# Nanobody interactions with a plant UBC core domain

The target was a UBC core domain-containing protein from Viridiplantae.

Target sequence: MVSRVNEGTFKLTLQFMEDYPNKPPTVRFVSRMFHPNIYADGSICLDILQNQWSPIYDVAAILTSIQSLLCDPNPNSPANSEAARMFSENKREYNRRVREIVEQSWTAD

Starting nanobody sequence: QVQLVESGGGLVQAGGSLRLSCAASGRTSSSYIMGWFRQAPGKEREIVGAISASGKGTYYADSVRGRVTISRDYAQNTVYLQMNSLKPEDTAVYYCAALPLIPRGSFPSDSAWHYWGQGTQVTVSS

Folding the sequences together gives this model.
């Protein structure tokens, strides 16, 4: 299978503060991730969770945007330099590493 | 498919109030972000405001902030734009629009919105 992220099961937390929806929730992956735009601590480099936030984005929009990012990495916002380099320079190895992470997600509970 | 029909436009004096309605056909429209745009003669269409699919988040353009309120009635599948303290510069055709949950591009830009109504004229006399 070539669909890298759509097959995985990954845990993330959304922490909603008192000022939500005026400010975005804090979103962090608990599951181990290998992705150009996800930091080692699980935080996500995604514009709608940062400076492009709007109160009209509800949970469904946030989760859909994250899923889209997982499938289509943003080369202009590298949070994981190894994953970003591999994605651009060695796609075969990148896909292999992503597949390992996806398969781990099926057994990590 | 979502079809949108605006109503409630008309002639009103400056300082007055008007409520526009946007009836959406099909219950699937409750999954969209809904918005109101307007286009004055000779100008580009601009966002007036938007409301999230859940109804809990709203956005209003600076030119109307404090004077308009957007609300939804999910049972009637209708979105309202309440406009108060109307000014002659609010004269425009007002459009209802729907944006899919997956955001693409900047939502204030009219190019991001997928479904549009035919528009309803609002004329504010001085």
């Amino acid at each position: 299978m070539v669909s890298r992220v759509n097959e995985g099961t990954f845990k993330l937390t959304l922490q909603f503060m008192e000022d939500y929806p005026n400010k975005p929730p804090t979103v962090r992956f608990v599951s181990r991730m290998f992705h150009p735009n996800i930091y080692a601590d699980g935080s996500i480099c995604l514009d709608i969770l940062q400076n492009q936030w709007s109160p009209i984005y509800d949970v469904a929009a946030i989760l859909t945007s994250i899923q889209s990012l997982l499938c289509d990495p943003n080369p202009n916002s590298p949070a994981n330099s190894e994953a970003a380099r591999m994605f651009s320079e060695n796609k075969r190895e990148y896909n292999r590493r992503v597949r390992e992470i996806v398969e781990q997600s099926w057994t990590a509970d | 498919q979502v079809q949108l029909v605006e109503s409630g436009g008309g002639l009103v004096q400056a300082g007055g109030s008007l409520r526009l309605s946007c009836a959406a056909s099909g219950r699937t429209s409750s999954s969209y972000i809904m918005g109101w745009f307007r286009q004055a003669p000779g100008k580009e269409r601009e966002i007036v405001g938007a409301i999230s699919a859940s109804g809990k988040g709203t956005y209003y353009a600076d030119s109307v902030r404090g004077r308009v309120t957007i609300s939804r009635d999910y049972a009637q599948n209708t979105v309202y734009l309440q406009m108060n303290s109307l000014k002659p510069e609010d004269t425009a055709v007002y459009y209802c629009a729907a944006l899919p949950l997956i955001p693409r591009g900047s939502f204030p830009s009219d190019s991001a919105w997928h479904y549009w109504g035919q528009g309803t004229q609002v004329t504010v006399s001085s």

Every structure and outcome described here was a computational prediction, not a laboratory measurement.

## The CDR loops and the target surface around Tyr57

The first design changed the binder's isoleucine 33 to proline in CDR1, serine 54 to asparagine in CDR2 and isoleucine 102 to proline in CDR3. The starting nanobody could not be placed reliably, so its contacts were unknown. With these mutations, predicted binding improved greatly, and the design became the current lead. Pro102 nestled among target Ile48, Tyr57, Ala61 and Ser65, Pro33 met target Ile56, and Asn54 lay against target Asp58, forming a backbone hydrogen bond. Proline's compact ring plausibly suited the largely nonpolar patch, although no mutation was tested alone.

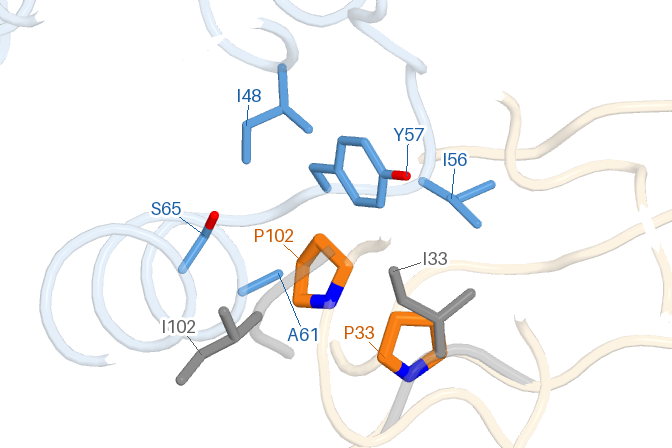
Isoleucines 102 and 33 to proline are shown near target Ile48, Ile56 and Tyr57, with the old binder superimposed on the new pose (old side chains gray, new orange, target blue). Throughout, dashed lines are the polar contacts of just the one model drawn; some don't hold up in repeat predictions, and the text doesn't count them.

The second design changed leucine 101 to phenylalanine and arginine 104 to lysine in CDR3. Leu101 had rested on the target's helical Thr64 and Ser68, while Arg104 hydrogen-bonded to the backbone of target Asp72. The variant showed much poorer predicted binding. Phe101 shifted toward target Tyr57 and Ala61, Lys104 found no stable partner, and Asn54 left target Asp58. The aromatic ring may have crowded Pro102, and lysine may have lacked arginine's reach.

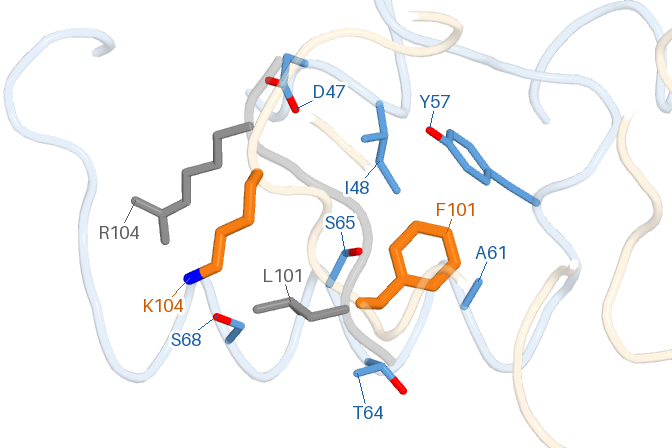
Leucine 101 to phenylalanine and arginine 104 to lysine appear with target Tyr57, Thr64 and Ser68.

The third design combined glycine 57 to lysine, leucine 99 to phenylalanine and proline 103 to isoleucine, at positions that had only grazed the target around Ile56 and Tyr57. Binding was expected to be far weaker than the current lead's. No reliable complex emerged, leaving crowding by the larger side chains a conjecture.

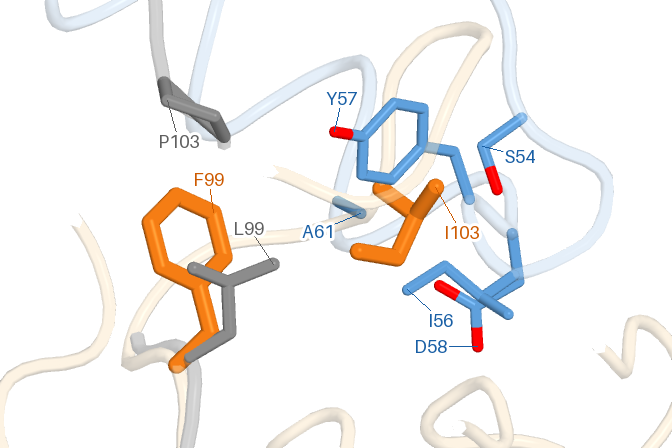
Leucine 99 to phenylalanine and proline 103 to isoleucine are overlaid on the earlier pose, near target Ile56 and Tyr57.

The fourth design changed alanine 53 to isoleucine, arginine 104 to histidine and glycine 105 to lysine. Ala53 had brushed target Ile56 and Asp58, while Arg104 and the Gly105 backbone hydrogen-bonded to target Asp72 and Asp47, respectively. The mutations lowered predicted affinity. Ile53 gained a backbone hydrogen bond to target Asp58 and reached Ala60 and Ala61, but both CDR3 bonds and much of Pro102's packing disappeared, probably outweighing the gains.

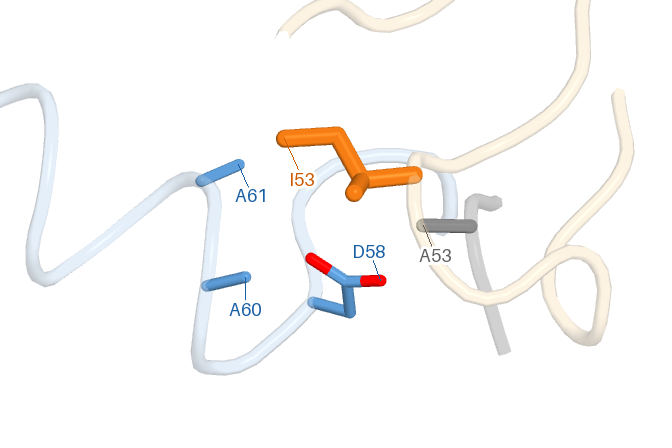
Alanine 53 to isoleucine is shown with target Asp58, Ala60 and Ala61.

## CDR2, CDR3 and the target loop at Ile56

The fifth design changed serine 52 to threonine, asparagine 54 to leucine and threonine 58 to serine. Ser52 had rested on target Ile56, Asn54 had engaged target Asp58, and Thr58 had skimmed target Pro55 and Ile56. Modeling suggested that the binder lost much of its affinity. Its placement became uncertain, perhaps because leucine was a poor neighbor for the charged aspartate.

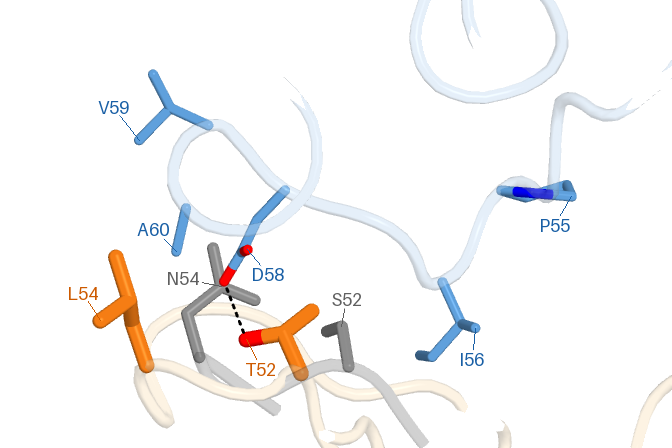
Serine 52 to threonine and asparagine 54 to leucine appear with target Ile56 and Asp58.

The sixth design changed alanine 53 to glycine, at the edge of target Ile56 and Asp58, and serine 109 to aspartate, where there had been no lasting contact. When these were introduced, predicted binding improved, making this the current lead. The contacts were unchanged and did not explain the gain.

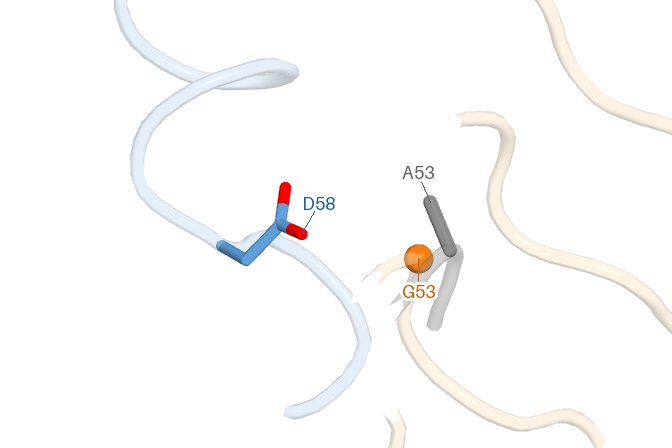
Alanine 53 to glycine is shown beside target Asp58.

The seventh design paired lysine 56 to threonine with proline 102 to valine. Lys56 had grazed target Pro21, whereas Pro102 occupied the patch around target Tyr57. The variant showed far poorer computed binding. Val102 lost target Ser65 and Arg104 lost its hydrogen bond, although the Gly53 backbone gained one to target Asp58. Removing proline's constraint may have loosened CDR3.

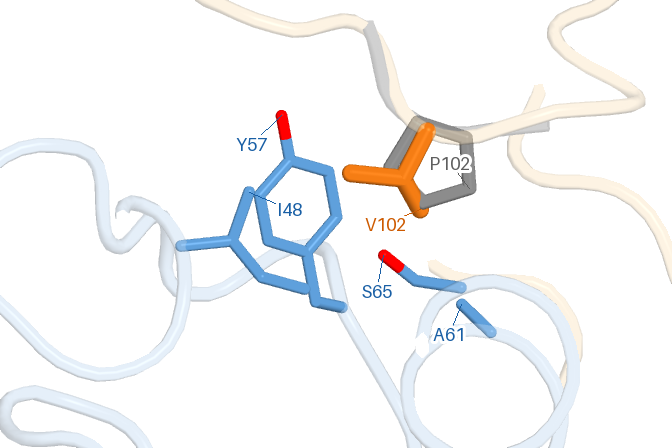
Proline 102 to valine appears among target Ile48, Tyr57, Ala61 and Ser65.

The eighth design repeated lysine 56 to threonine, now with proline 108 to lysine; Pro108 had lightly touched target Tyr57. Binding was expected to be stronger than the current lead's, and both mutations were carried forward. Neither new residue held a target contact, but Arg104 settled against target Asn74, while binder Trp113 left target Ile56. The benefit seemed indirect, and it pointed to Val102 as the likelier cause of the preceding decline.

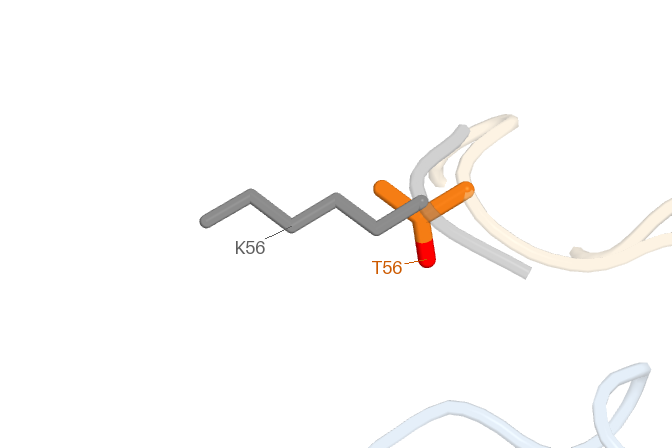
Lysine 56 to threonine is shown with no target residue near enough to draw.

The ninth design changed leucine 101 to methionine and proline 102 to valine, both of which had lain against the target helix bearing Thr64 and Ser65. This lowered modeled affinity. Val102 kept proline's partners, but Met101 lost target Thr64 and Ser68. Flexible methionine may have settled less readily than branched leucine, though valine could again have contributed.

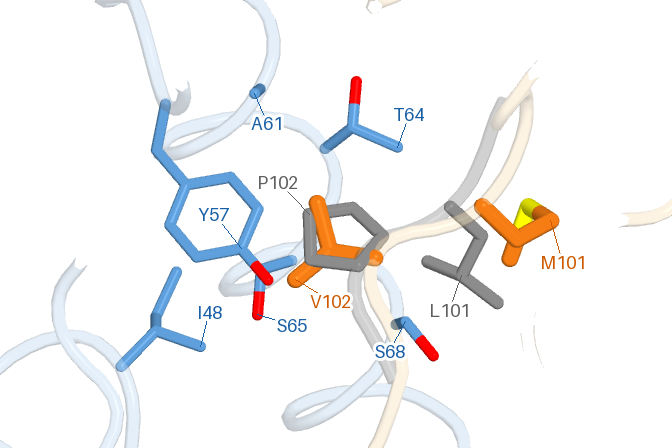
Leucine 101 to methionine and proline 102 to valine appear with target Tyr57, Thr64 and Ser68.

The tenth design combined glycine 57 to tryptophan, threonine 58 to valine and proline 100 to histidine. The first two residues had skirted target Pro55 and Ile56, and the third target Thr64. Modeling indicated a large loss of affinity. Trp57 pressed onto target Pro55 and Ile56, but binder Ala50 lost its contact there, and Arg104 and Gly105 lost their hydrogen bonds. The bulky indole may have displaced the binder.

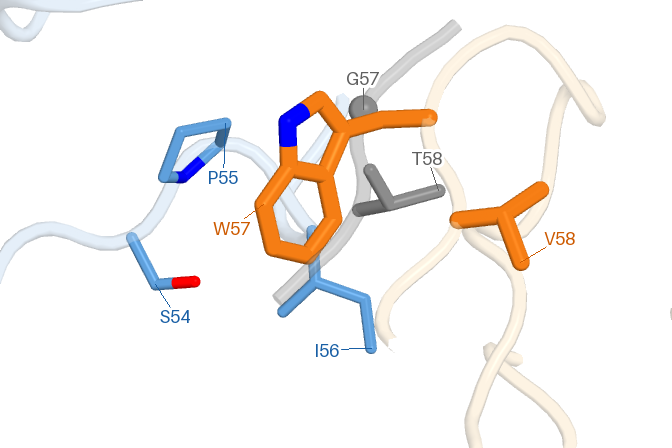
Glycine 57 to tryptophan and threonine 58 to valine appear with target Pro55 and Ile56.

## The CDR2 turn at target Asp58

The eleventh design changed serine 52 to glycine and returned glycine 53 to alanine. Ser52 had leaned on target Ile56, with Gly53 making only glancing contact. With these mutations, predicted binding declined. Gly52 scarcely reached target Ile56, and Asn54 lost its hydrogen bond to target Asp58, suggesting that the turn had shifted.

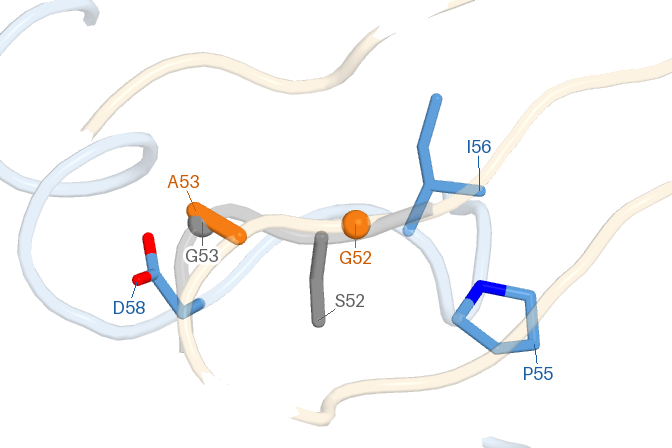
Serine 52 to glycine and glycine 53 to alanine appear with target Ile56 and Asp58.

The twelfth design changed asparagine 54 to serine, beside target Asp58, and threonine 56 to glycine, at a position without stable contacts. The variant showed essentially unchanged predicted binding and was not adopted. Ser54 preserved both the packing and the backbone hydrogen bond, while Gly56 brushed target Pro21. Either small polar residue apparently sufficed at position 54.

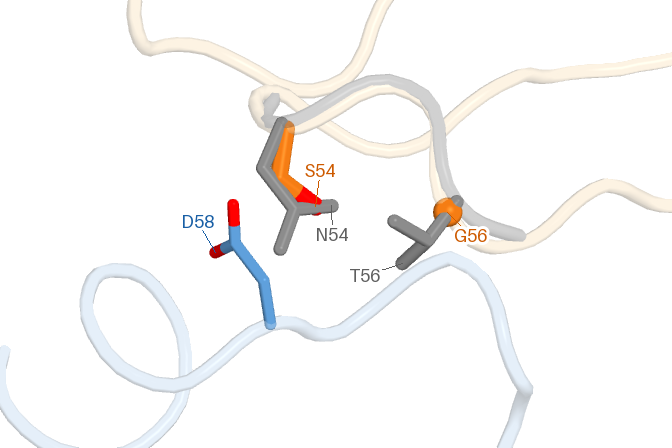
Asparagine 54 to serine and threonine 56 to glycine appear with target Asp58.

The thirteenth design changed glycine 53 to arginine and asparagine 54 to lysine, where Gly53 had grazed target Asp58 and Asn54 had bonded to it. Binding was expected to be weaker than the current lead's. Arg53 formed a salt bridge with that aspartate and met target Ala60, but Lys54 lost the hydrogen bond and close packing. Charge pairing seemingly could not replace the turn's snug fit.

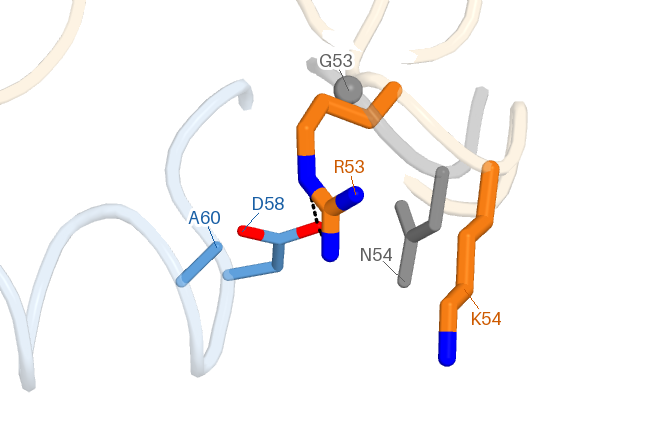
Glycine 53 to arginine and asparagine 54 to lysine appear with target Asp58 and Ala60.

## CDR3 along the target helices

The fourteenth design combined isoleucine 51 to valine, threonine 58 to isoleucine and proline 103 to threonine. The CDR2 pair had brushed target Ile56, and Pro103 had skimmed target Asp47, Ile48 and Tyr57. The mutations sharply lowered predicted affinity. Thr103 settled on target Tyr57, while Pro102 abandoned target Ile48, Tyr57 and Ala61 for Ser68. Pro103 may therefore have served to position its neighbor.

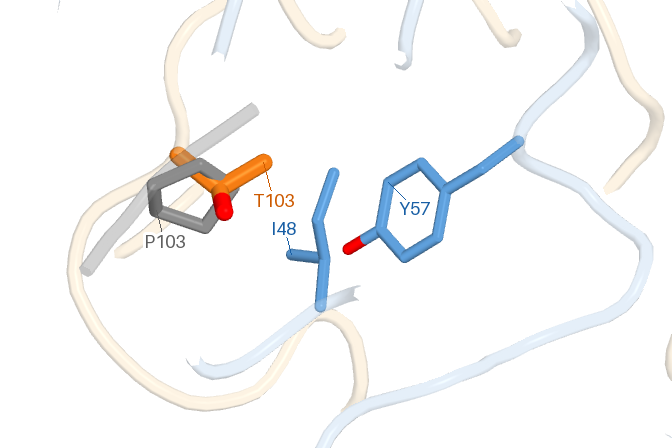
Proline 103 to threonine is shown with target Ile48 and Tyr57.

The fifteenth design changed glycine 105 to threonine and phenylalanine 107 to leucine. Gly105 had bonded to target Asp47, and Phe107 had covered target Ser54, Ile56 and Tyr57. Modeling suggested that the binder lost affinity. Thr105 merely grazed target Gln52, and Leu107 retained only target Ile56. The backbone bond may have required glycine's conformational freedom, and leucine probably lacked the ring's breadth.

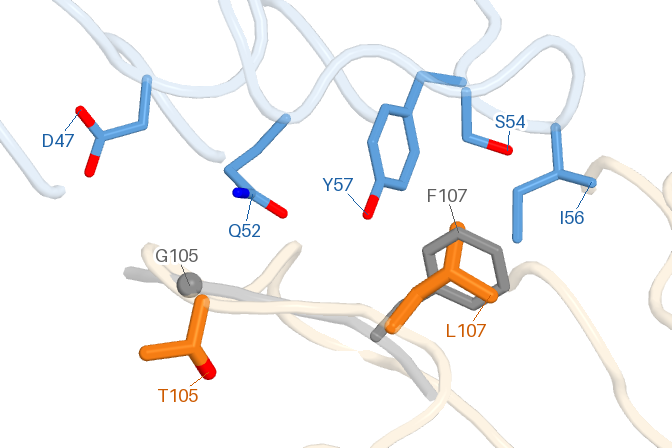
Glycine 105 to threonine and phenylalanine 107 to leucine appear with target Asp47, Ile56 and Tyr57.

The sixteenth design changed proline 100 to serine, at the fringe of target Thr64, and phenylalanine 107 to tyrosine, over the target's Ile56 loop. When both were introduced, predicted binding declined steeply. Ser100 held no contact, Tyr107 lost target Tyr57, and Pro102 lost most of its packing. Either the added hydroxyl or a looser backbone could have rearranged CDR3.

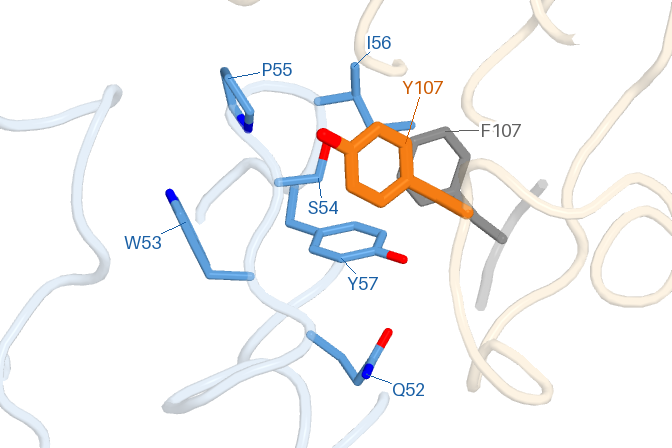
Phenylalanine 107 to tyrosine is shown with target Ser54, Ile56 and Tyr57.

The seventeenth design combined serine 31 to asparagine, isoleucine 51 to valine and arginine 104 to leucine. Only Arg104 had made substantial contacts, with target Asp72 and Asn74. The variant showed much poorer modeled binding. Leu104, whose side chain cannot hydrogen-bond, disengaged, and Pro102 again slid toward target Ser68, consistent with arginine having tethered the loop.

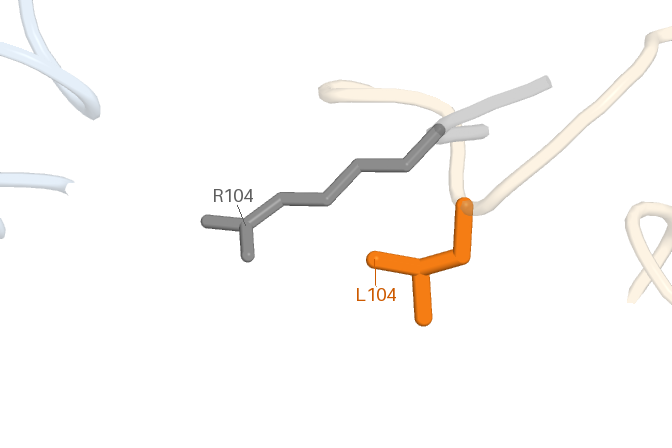
Arginine 104 to leucine is shown with the old binder overlaid on the new pose and no target residue within drawing range.

The eighteenth design changed proline 100 to valine and leucine 101 to valine. Pro100 had brushed target Thr64, and Leu101 had spanned target Thr64 and Ser68. Binding was expected to be on par with the current lead's, and that lead was retained. Val100 still grazed target Thr64 and Val101 rested on it, suggesting that the Ser68 contact was dispensable.

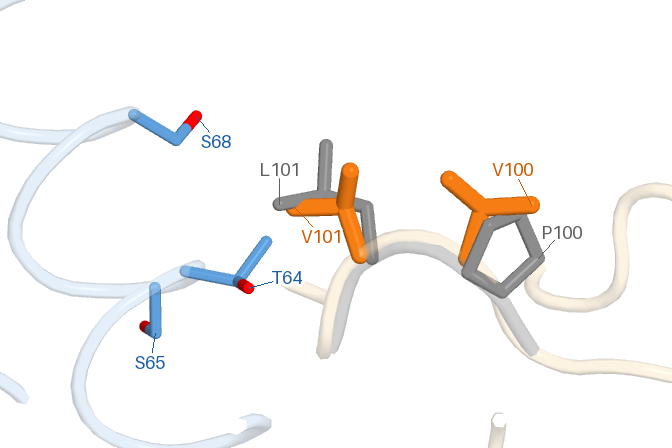
Proline 100 and leucine 101 to valine appear with target Thr64, Ser65 and Ser68.

The nineteenth design changed threonine 58 to asparagine and proline 103 to tyrosine, at light contacts around target Ile56 and Ile48, respectively. This greatly lowered predicted affinity. Asn58 kept threonine's contacts, whereas Tyr103 left proline's partners for target Ser68, perhaps because its ring was too large for the original site.

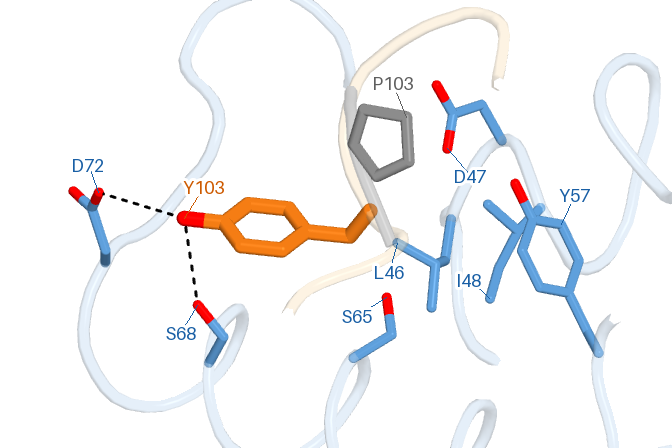
Proline 103 to tyrosine is shown with target Ile48, Tyr57 and Ser68.

## The interface as a whole

The eighth design was the best overall, with a confidently modeled interface and far better predicted binding than the start. It carried Pro33, Gly53, Asn54, Thr56, Pro102, Lys108 and Asp109.

Final sequence: QVQLVESGGGLVQAGGSLRLSCAASGRTSSSYPMGWFRQAPGKEREIVGAISGNGTGTYYADSVRGRVTISRDYAQNTVYLQMNSLKPEDTAVYYCAALPLPPRGSFKDDSAWHYWGQGTQVTVSS

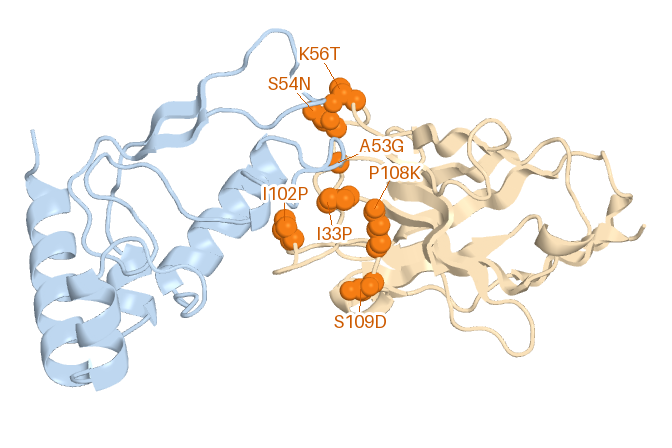
The final complex is shown with the target pale blue, the binder pale orange and side chains differing from the start as orange spheres.

In CDR3, the predictions favored proline at 102 against target Ile48, Tyr57, Ala61 and Ser65, flanked by a branched aliphatic residue at 101 and another proline at 103. They also favored arginine at 104 for the backbone of target Asp72, glycine at 105 for target Asp47, and phenylalanine at 107 across target Ser54, Ile56 and Tyr57. In CDR2 they favored small residues: Ala50 and Ser52 against target Ile56, glycine at 53, and asparagine or serine at 54 beside target Asp58.

Because mutations came in groups, these individual preferences remained inferences. Taken together, the predictions argued against adding bulk to CDR2, replacing the prolines at 102 and 103, or gaining new contacts at the expense of the hydrogen bonds to target Asp47, Asp58 and Asp72.